# Mutations in a nanobody designed against a DjlA N-terminal domain protein

The target was the co-chaperone DjlA N-terminal domain-containing protein from Flammeovirga.

Target sequence, possibly a single domain of the protein: MIADTAHLNEFSYNEKLSFTKVLENMIHADCKVEDEEILYFEEFKKRINLNDEYVIEAKNMETQKCIDILKYMSNAKKQIVYESLIELANADNEFHPNEKVLIDNICQLIKYTP

Starting nanobody (VHH) binder, numbered sequentially rather than by an antibody scheme: QVQLVETGGGLVQPGGSLRLSCAASGFDFDYHSFGWARQVPGKGLEWVSYITLQGTAEYQDSVKGRFTISRDNAKSTVYLQMNSLKPEDTAVYYCATVRLLFRGLGGMASWGQGTQVTVSS

Computed backbone of the complex, before any changes:
């Protein structure tokens, strides 16, 4: 399933918050924020099409609540989240091994097998 | 870094078939999505098809049922099988890496040099 505006509209508000939180955590995971990752995340926020305050709400969401919401999504929605994590990590065409490990850990937590 | 090389274009009669290949190098193929776009004379550049890193395919309405995108990760190659070709399919076809979130042509990041497909009697 392709992550486009129509498919993102099928996500509930809390699913959009959880998706946003996991992408933001991925950007900050290695203490070095790449310009290409920032651009990817800005386009993601535009496609989610919520006000800017939702990003603050997503940042403040409890981590276990975020994981639970993602875990109980359909497999099709989990695939969209996974593919977006890969695209984000690969935004400059340099997929770092640490980012691969983080994505694998996220997949384990949300019970998604790619 | 990223290199994409298209092959397989040529001249074909209406109703005929062609298979385009896109050989990729300089990056980890398995973690990329890919697509095809075409430069149609008089109409400009348009999106044709995408394939995600997990193999899910999407097509422009005008090619659905006639074109099939596929990928072979072991060969680092993307394919476009074009059947039932029409004169309006005449174009330069480009392979590109795709960021699906950016949609359409805006999601196509690294491009090949293109291969000409001409459908004519």
């Amino acid at each position: 399933m392709i992550a486009d505006t129509a498919h993102l509209n099928e996500f509930s508000y809390n699913e959009k918050l959880s998706f946003t939180k996991v992408l933001e955590n991925m950007i900050h995971a290695d203490c070095k924020v790449e310009d290409e990752e920032i651009l990817y995340f800005e386009e993601f926020k535009k496609r989610i099409n919520l006000n800017d305050e939702y990003v603050i709400e997503a940042k403040n969401m409890e981590t276990q609540k975020c994981i639970d919401i993602l875990k109980y999504m359909s497999n099709a929605k989990k695939q969209i989240v996974y593919e977006s994590l890969i695209e984000l990590a690969n935004a400059d065409n340099e997929f770092h091994p640490n980012e691969k490990v983080l994505i694998d850990n996220i997949c384990q937590l949300i019970k998604y097998t790619p | 870094q990223v290199q994409l090389v298209e092959t397989g274009g040529g001249l074909v009669q209406p109703g005929g078939s062609l298979r385009l290949s896109c050989a990729a190098s300089g990056f980890d193929f398995d973690y990329h999505s890919f697509g095809w776009a075409r430069q149609v004379p008089g109409k400009g550049l348009e999106w044709v098809s995408y394939i995600t890193l997990q193999g899910t395919a999407e097509y422009q309405d005008s090619v659905k049922g006639r074109f099939t995108i596929s990928r072979d990760n072991a060969k680092s190659t993307v394919y476009l099988q074009m059947n039932s070709l029409k004169p309006e399919d005449t174009a330069v076809y480009y392979c590109a890496t795709v960021r699906l979130l950016f949609r359409g042509l805006g999601g196509m990041a690294s491009w090949g040099q293109g291969t000409q497909v001409t459908v004519s009697s």

All structures and effects on binding described here were predicted by computation, not measured.

## Arg99→Gln/Phe102→Trp

In the binder's CDR3, Arg99 lay against target Ala91 and hydrogen-bonded to its backbone, while Phe102 rested on target Tyr40 and Glu43. With both mutated, predicted binding was far weaker than for the starting design, which was kept. The variant could not be placed reliably, leaving both the lost charge and the larger ring as possible causes.

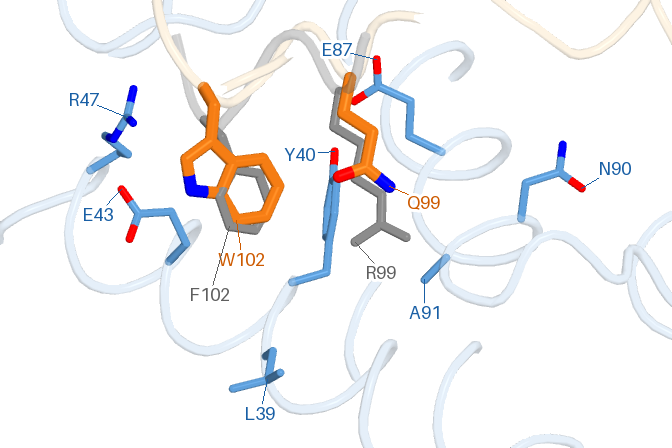
Arg99→Gln/Phe102→Trp near target Tyr40, Glu43 and Ala91, with old side chains in gray, new ones in orange and target residues in blue. Only one of the repeated predictions is pictured each time, with dashes for its possible hydrogen bonds; only those that persist from model to model count as bonds in the text.

## Leu53→His

Binder Leu53, in CDR2, sat against Glu83 and Ile86 on a target helix. The modelled interaction got weaker with histidine, and leucine stayed. No dependable pose emerged, but a polar ring probably suited the hydrocarbon surface of Ile86 less well than an aliphatic side chain did.

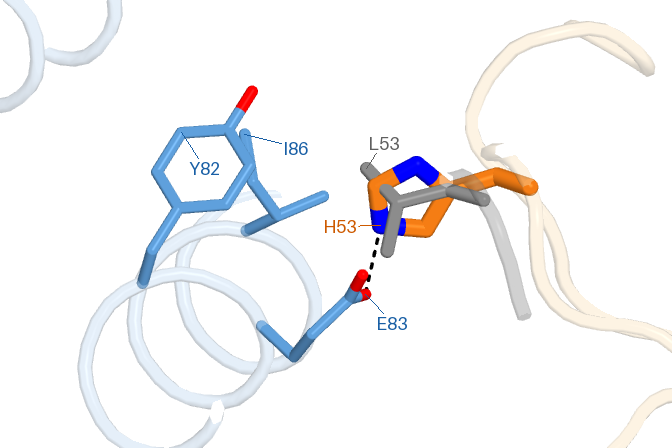
Leu53→His beside target Tyr82, Glu83 and Ile86.

## Tyr31→Gln/Glu58→Ile

Binder Tyr31, in CDR1, contacted target Ile86, Phe95 and Lys100, and its backbone hydrogen-bonded to Asn90. Binder Glu58, in CDR2, touched target Ile2. This variant was predicted to bind much more weakly than the starting design and was dropped. Its contacts were uncertain. Losing the aromatic ring may have mattered, although that effect was not isolated.

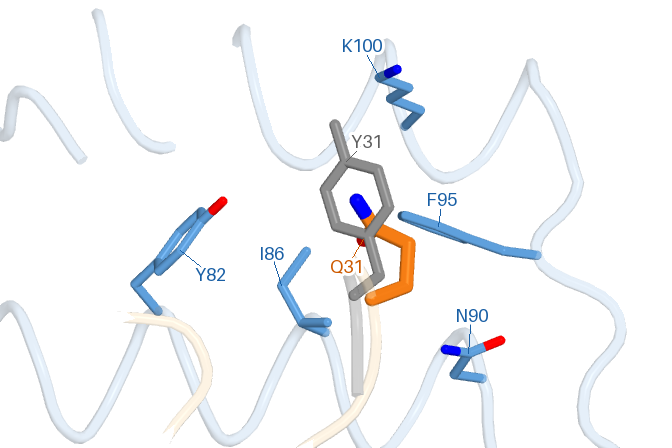
Tyr31→Gln, overlaid on the earlier pose, with target Ile86, Phe95 and Lys100.

## Thr52→Ile/Leu53→Val

Binder Thr52 touched and hydrogen-bonded to target Glu83, and its neighbor Leu53 met target Glu83 and Ile86. Predicted binding became far weaker, so the starting design remained. No reliable complex was obtained. Isoleucine lacks threonine's hydroxyl and valine has less reach than leucine, so either could have loosened CDR2 from the helix.

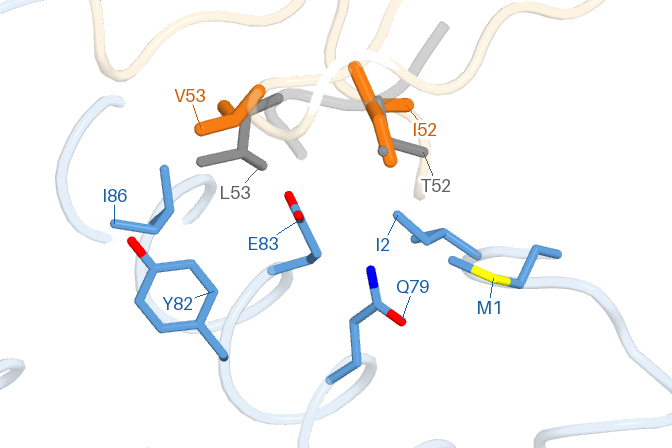
Thr52→Ile/Leu53→Val facing target Gln79, Glu83 and Ile86.

## Gln54→Leu/Leu101→Met

Binder Gln54, in CDR2, lay against target Gln79 and Tyr82 and hydrogen-bonded to Tyr112. Binder Leu101, in CDR3, nestled among target Tyr40, Glu43, Phe44 and Arg47, with its backbone bonded to Arg47. The modelled interaction got far stronger, and this became the best design so far.

Leu54 gave up the Tyr112 bond but extended its packing to target Glu83 and Pro114. Met101 kept leucine's contacts and added a backbone hydrogen bond to target Glu87, while the backbone of binder Leu100 gained one to target Arg47. Broader nonpolar packing in CDR2 and a more flexible side chain in CDR3 may both have contributed.

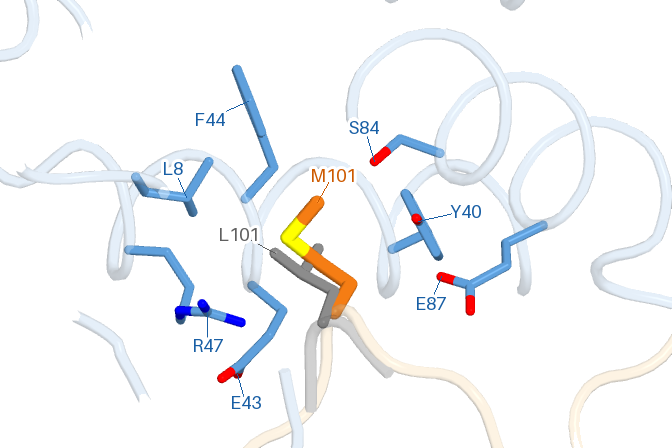
Leu101→Met among target Tyr40, Glu43, Phe44, Arg47 and Glu87.

## Leu100→Val

Binder Leu100 touched target Ile2 and made backbone hydrogen bonds to Arg47 and Glu87. Valine alone made predicted binding much weaker and was not retained. The variant had no trustworthy placement. A shorter side chain that branches next to the backbone may have lost packing or disturbed the loop shape supporting those bonds.

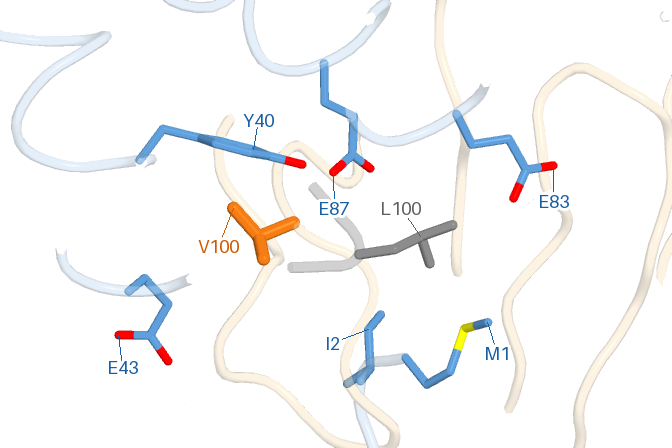
Leu100→Val, overlaid on the earlier pose, with target Ile2, Tyr40 and Glu87.

## Leu53→Phe/Phe102→Asp

Binder Leu53 contacted target Tyr82, Glu83 and Ile86, and binder Phe102 covered target Tyr40 and Glu43. The pair was discarded after the modelled interaction got far weaker. New contacts could not be assigned. Aspartate would bring a negative charge near Glu43, and phenylalanine might crowd position 53.

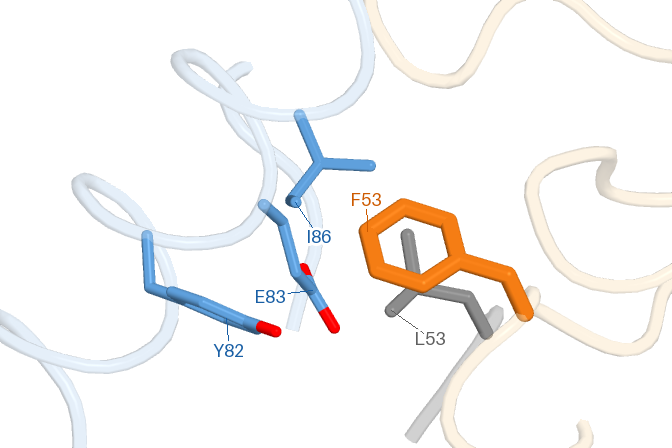
Leu53→Phe against target Tyr82, Glu83 and Ile86.

## Leu53→Tyr/Leu100→Ile

This variant replaced binder Leu53, beside target Tyr82, Glu83 and Ile86, and binder Leu100, which engaged target Ile2, Arg47 and Glu87. Predicted binding was far weaker than for the best design so far, and both leucines stayed. The pose was unresolved. Isoleucine shares valine's early branching and may have caused similar trouble at position 100, though the bulky tyrosine could also have been responsible.

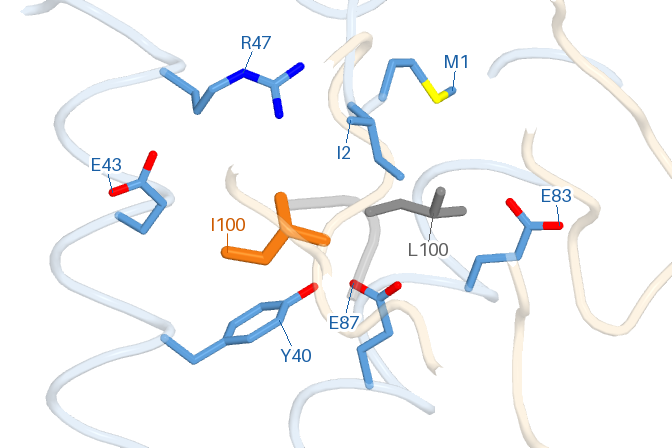
Leu100→Ile, overlaid on the earlier pose, with target Ile2, Arg47 and Glu87.

## Val98→Ile/Leu105→Gln

In the binder's CDR3, Val98 touched target Ile2, whereas Leu105 had no consistent partner on the target. The modelled interaction got much weaker, and neither mutation was kept. With no reliable pose, contacts did not explain the loss; altered packing within the binder was one possibility.

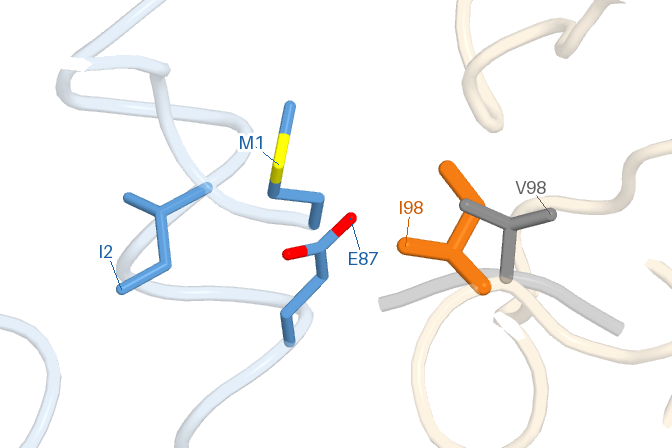
Val98→Ile near target Met1, Ile2 and Glu87.

## His32→Asn/Phe102→His

Binder His32, in CDR1, only grazed target Asn90 and Asn93, while binder Phe102 leaned on target Tyr40 and Glu43. Far weaker predicted binding ruled this variant out. Its position on the target was uncertain. Histidine's smaller, more polar ring may have covered Tyr40 poorly, but a cost at position 32 could not be excluded.

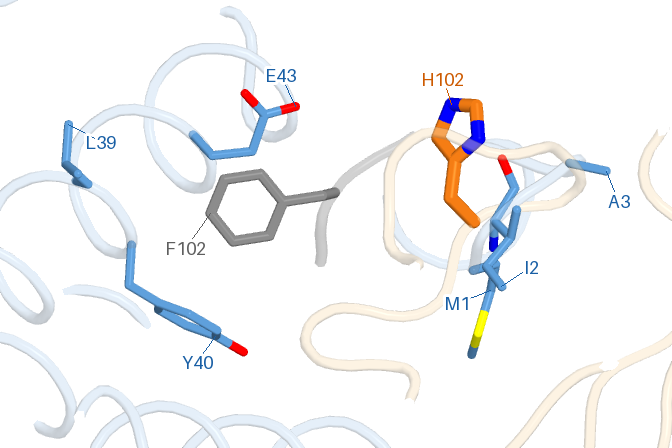
Phe102→His, overlaid on the earlier pose, with target Leu39, Tyr40 and Glu43.

## Met101→Val

Binder Met101 lay among target Tyr40, Glu43, Phe44 and Arg47, with backbone hydrogen bonds to Arg47 and Glu87. Predicted binding was weaker with valine, so methionine was retained. Val101 still reached Tyr40 and Phe44 and bonded to Arg47, but it lost the packing against Glu43 and Arg47 and the bond to Glu87. It was probably too short to fill the site.

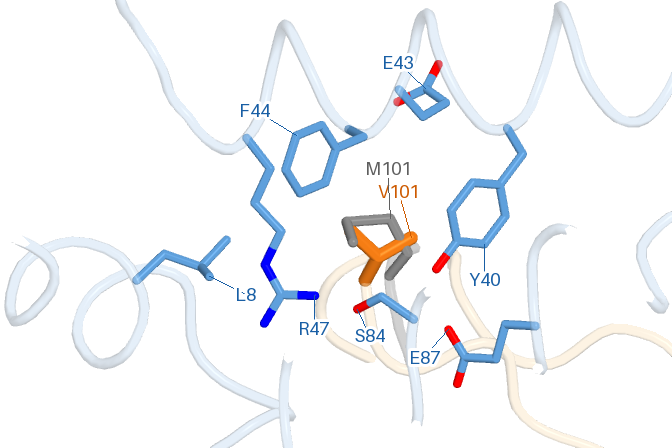
Met101→Val among target Tyr40, Glu43, Phe44 and Arg47.

## Tyr31→Trp/Thr56→Ile

Binder Tyr31 met target Ile86, Phe95, Lys100 and, through its backbone, Asn90. Binder Thr56, in CDR2, hydrogen-bonded to target Gln79. Together the mutations made the modelled interaction far weaker, and they were dropped. No clear pose emerged. Tryptophan may have been too large, or the missing threonine hydroxyl may have mattered.

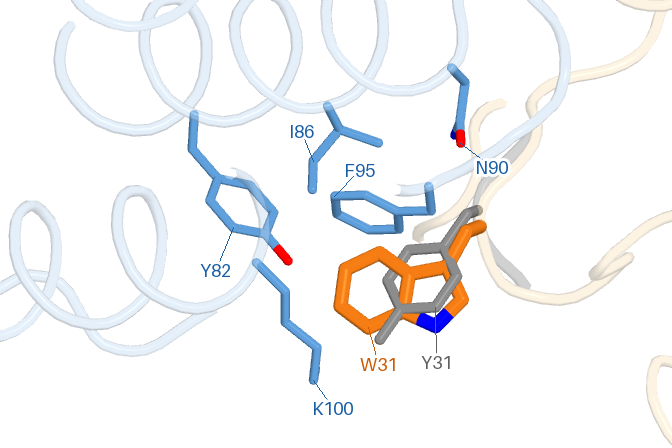
Tyr31→Trp beside target Ile86, Asn90, Phe95 and Lys100.

## Arg99→Leu/Phe102→Tyr

Binder Arg99 made only glancing contact with target Glu36, Glu87 and Ala91, and binder Phe102 rested on target Tyr40 and Glu43. Predicted binding was much weaker, leaving the best design so far unchanged. The variant could not be positioned with confidence. Arginine's charge may have complemented the nearby glutamates, or the added hydroxyl may have fitted poorly.

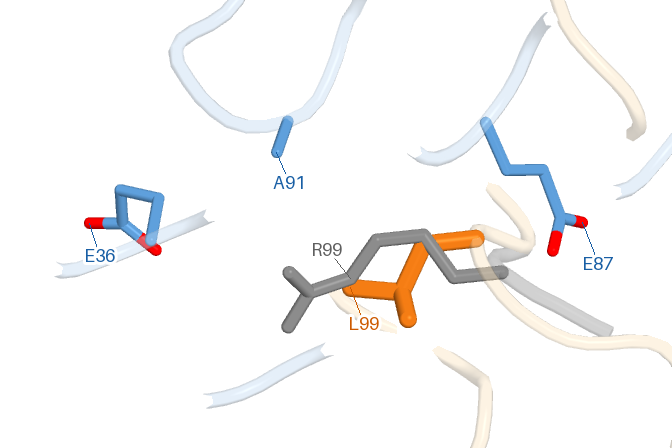
Arg99→Leu, overlaid on the earlier pose, with target Glu36, Glu87 and Ala91.

## Arg103→Thr

Binder Arg103, in CDR3, contacted target Thr5 and Arg47, which placed positive charges close together. With threonine, predicted binding was stronger, and the variant became the best design so far. Thr103 merely brushed target Ile2, Ala3, Thr5, Glu43 and Arg47, so the gain probably came from relieving repulsion rather than from new packing.

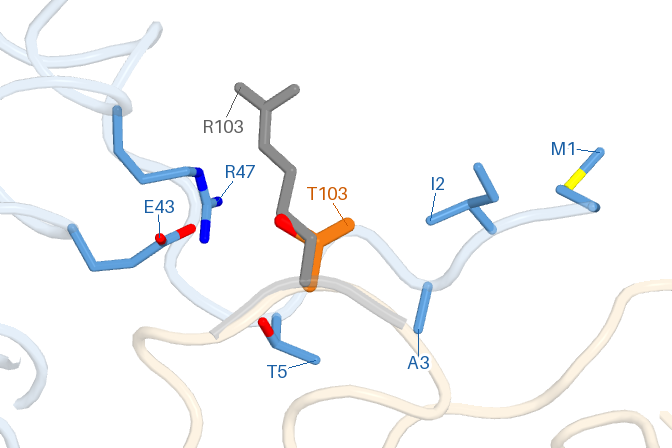
Arg103→Thr near target Thr5, Glu43 and Arg47.

## Tyr50→Asn/Leu54→Tyr

In the binder's CDR2, Tyr50 touched target Thr5, and Leu54 contacted target Gln79, Tyr82, Glu83 and Pro114, with a backbone hydrogen bond to Glu83. The modelled interaction got weaker, and the pair was not carried forward.

Asn50 made no lasting contact. Tyr54 hydrogen-bonded to target Tyr112 but lost the Pro114 contact and the backbone bond. The binder also shifted: its Thr52 left target Glu83, and its His32 touched target Asn90 without bonding to it. New links from binder Val2 to target Asn93 and from the binder's Tyr31 backbone to Asn90 apparently did not compensate. Either mutation could have caused the shift.

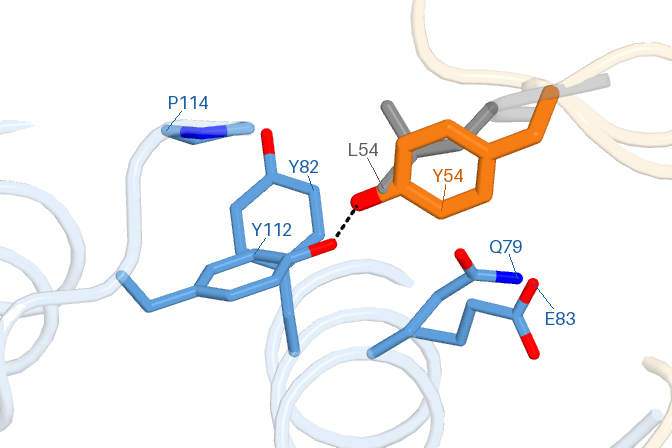
Leu54→Tyr with target Gln79, Tyr82, Glu83, Tyr112 and Pro114.

## Tyr50→His/Leu53→Ile

Binder Tyr50 lay against target Thr5, and binder Leu53 against target Glu83 and Ile86. Stronger predicted binding made this variant the best design so far. His50 and Ile53 kept the same partners, and the backbone of binder Tyr31 regained its hydrogen bond to target Asn90. A subtle improvement in fit was plausible, but it could not be assigned to either mutation.

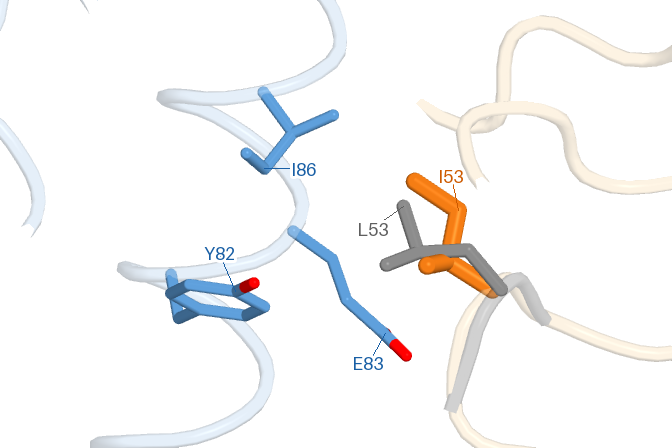
Leu53→Ile against target Tyr82, Glu83 and Ile86.

## Leu54→Lys/Arg99→Lys

Binder Leu54 occupied the patch formed by target Gln79, Tyr82, Glu83 and Pro114, while binder Arg99 just reached target Glu87. The modelled interaction got far weaker, and both mutations were discarded. No dependable pose was found. Burying a charge at position 54 could have been costly, and lysine at 99 lacks arginine's broad hydrogen-bonding group.

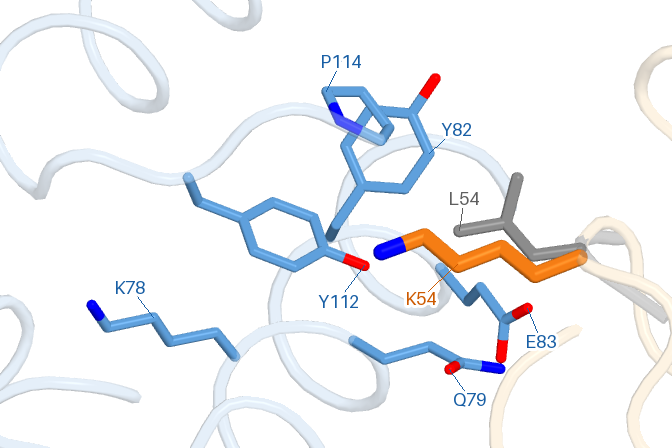
Leu54→Lys, overlaid on the earlier pose, with target Lys78, Gln79, Tyr82 and Pro114.

## Leu54→Lys/Phe102→Ser

Binder Leu54, on that same patch, was mutated along with binder Phe102, which covered target Tyr40 and Glu43. Predicted binding was again much weaker, and the best design so far stood. The contacts were unresolved. A repeated loss cast suspicion on Lys54, but serine also removed an aromatic surface that may have been needed.

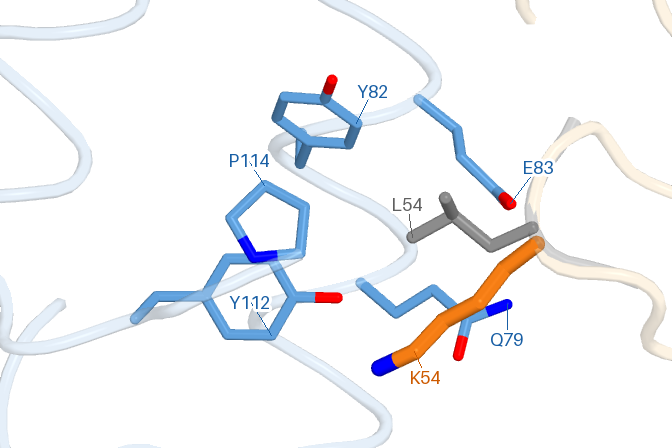
Leu54→Lys, overlaid on the earlier pose, with target Tyr82, Glu83, Tyr112 and Pro114.

## Arg99→Lys/Leu100→Asn

Binder Arg99 lightly touched target Glu87. Binder Leu100 rested on target Thr5 and made backbone hydrogen bonds to Thr5 and Glu87. This variant's modelled interaction was far weaker, and it was set aside.

The binder moved, with Lys99 hydrogen-bonding to target Asn93 and the Ala91 backbone, and Asn100 meeting target Tyr40. Binder Met101 traded target Tyr40 and Glu43 for Ile80, Glu83 and Ser84, and binder Ile53 lost Glu83. The new polar contacts seemingly could not offset the displacement of these hydrophobic residues.

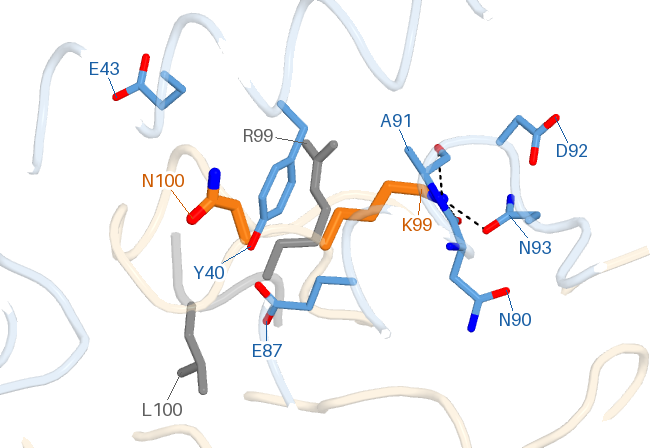
Arg99→Lys/Leu100→Asn near target Tyr40, Glu87, Ala91 and Asn93.

## The final design and what the target favors

The best design overall carried Tyr50→His/Leu53→Ile/Gln54→Leu/Leu101→Met/Arg103→Thr. Its predicted binding was far stronger than that of the starting design, and its interface was modelled with confidence.

Final sequence: QVQLVETGGGLVQPGGSLRLSCAASGFDFDYHSFGWARQVPGKGLEWVSHITILGTAEYQDSVKGRFTISRDNAKSTVYLQMNSLKPEDTAVYYCATVRLMFTGLGGMASWGQGTQVTVSS

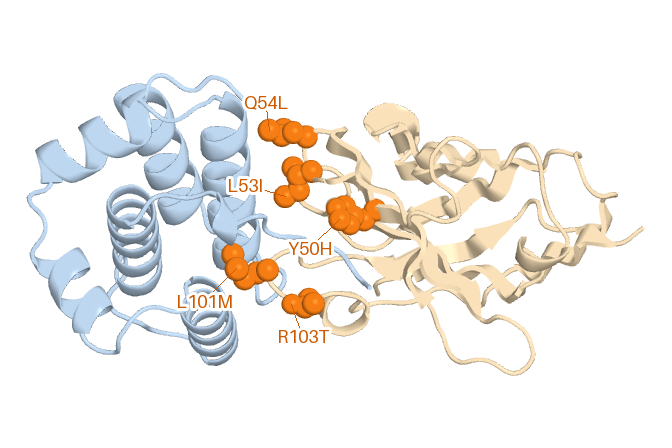
The whole final complex, with the target in pale blue, the binder in pale orange and side chains that differ from the start as orange spheres.

The predictions favored closely fitted hydrophobic side chains against the target's helices. In the binder's CDR3, this meant a long, flexible Met101 reaching target Ala6, Leu8, Tyr40, Glu43 and Phe44, flanked by Leu100 and Phe102. A small neutral residue was preferred to arginine at binder position 103, near target Arg47. In CDR2, the favored design placed aliphatic Ile53 on target Glu83 and Ile86, Leu54 by target Tyr82 and Pro114, and His50 on target Thr5.

Around this core, binder Tyr31 supplied an aromatic ring for target Ile86 and Phe95. Polar binder residues added hydrogen bonds to the target: His32 to Asn90, Thr52 to Glu83, Thr56 to Gln79 and Glu58 to His7.

Single mutations in the binder argued most directly against valine at 100 or 101 and histidine at 53. The predictions also disfavored large aromatics at 53, lysine or tyrosine at 54, and every tested replacement of Tyr31, Arg99 or Phe102. Those changes always accompanied another mutation, so their individual costs remained uncertain.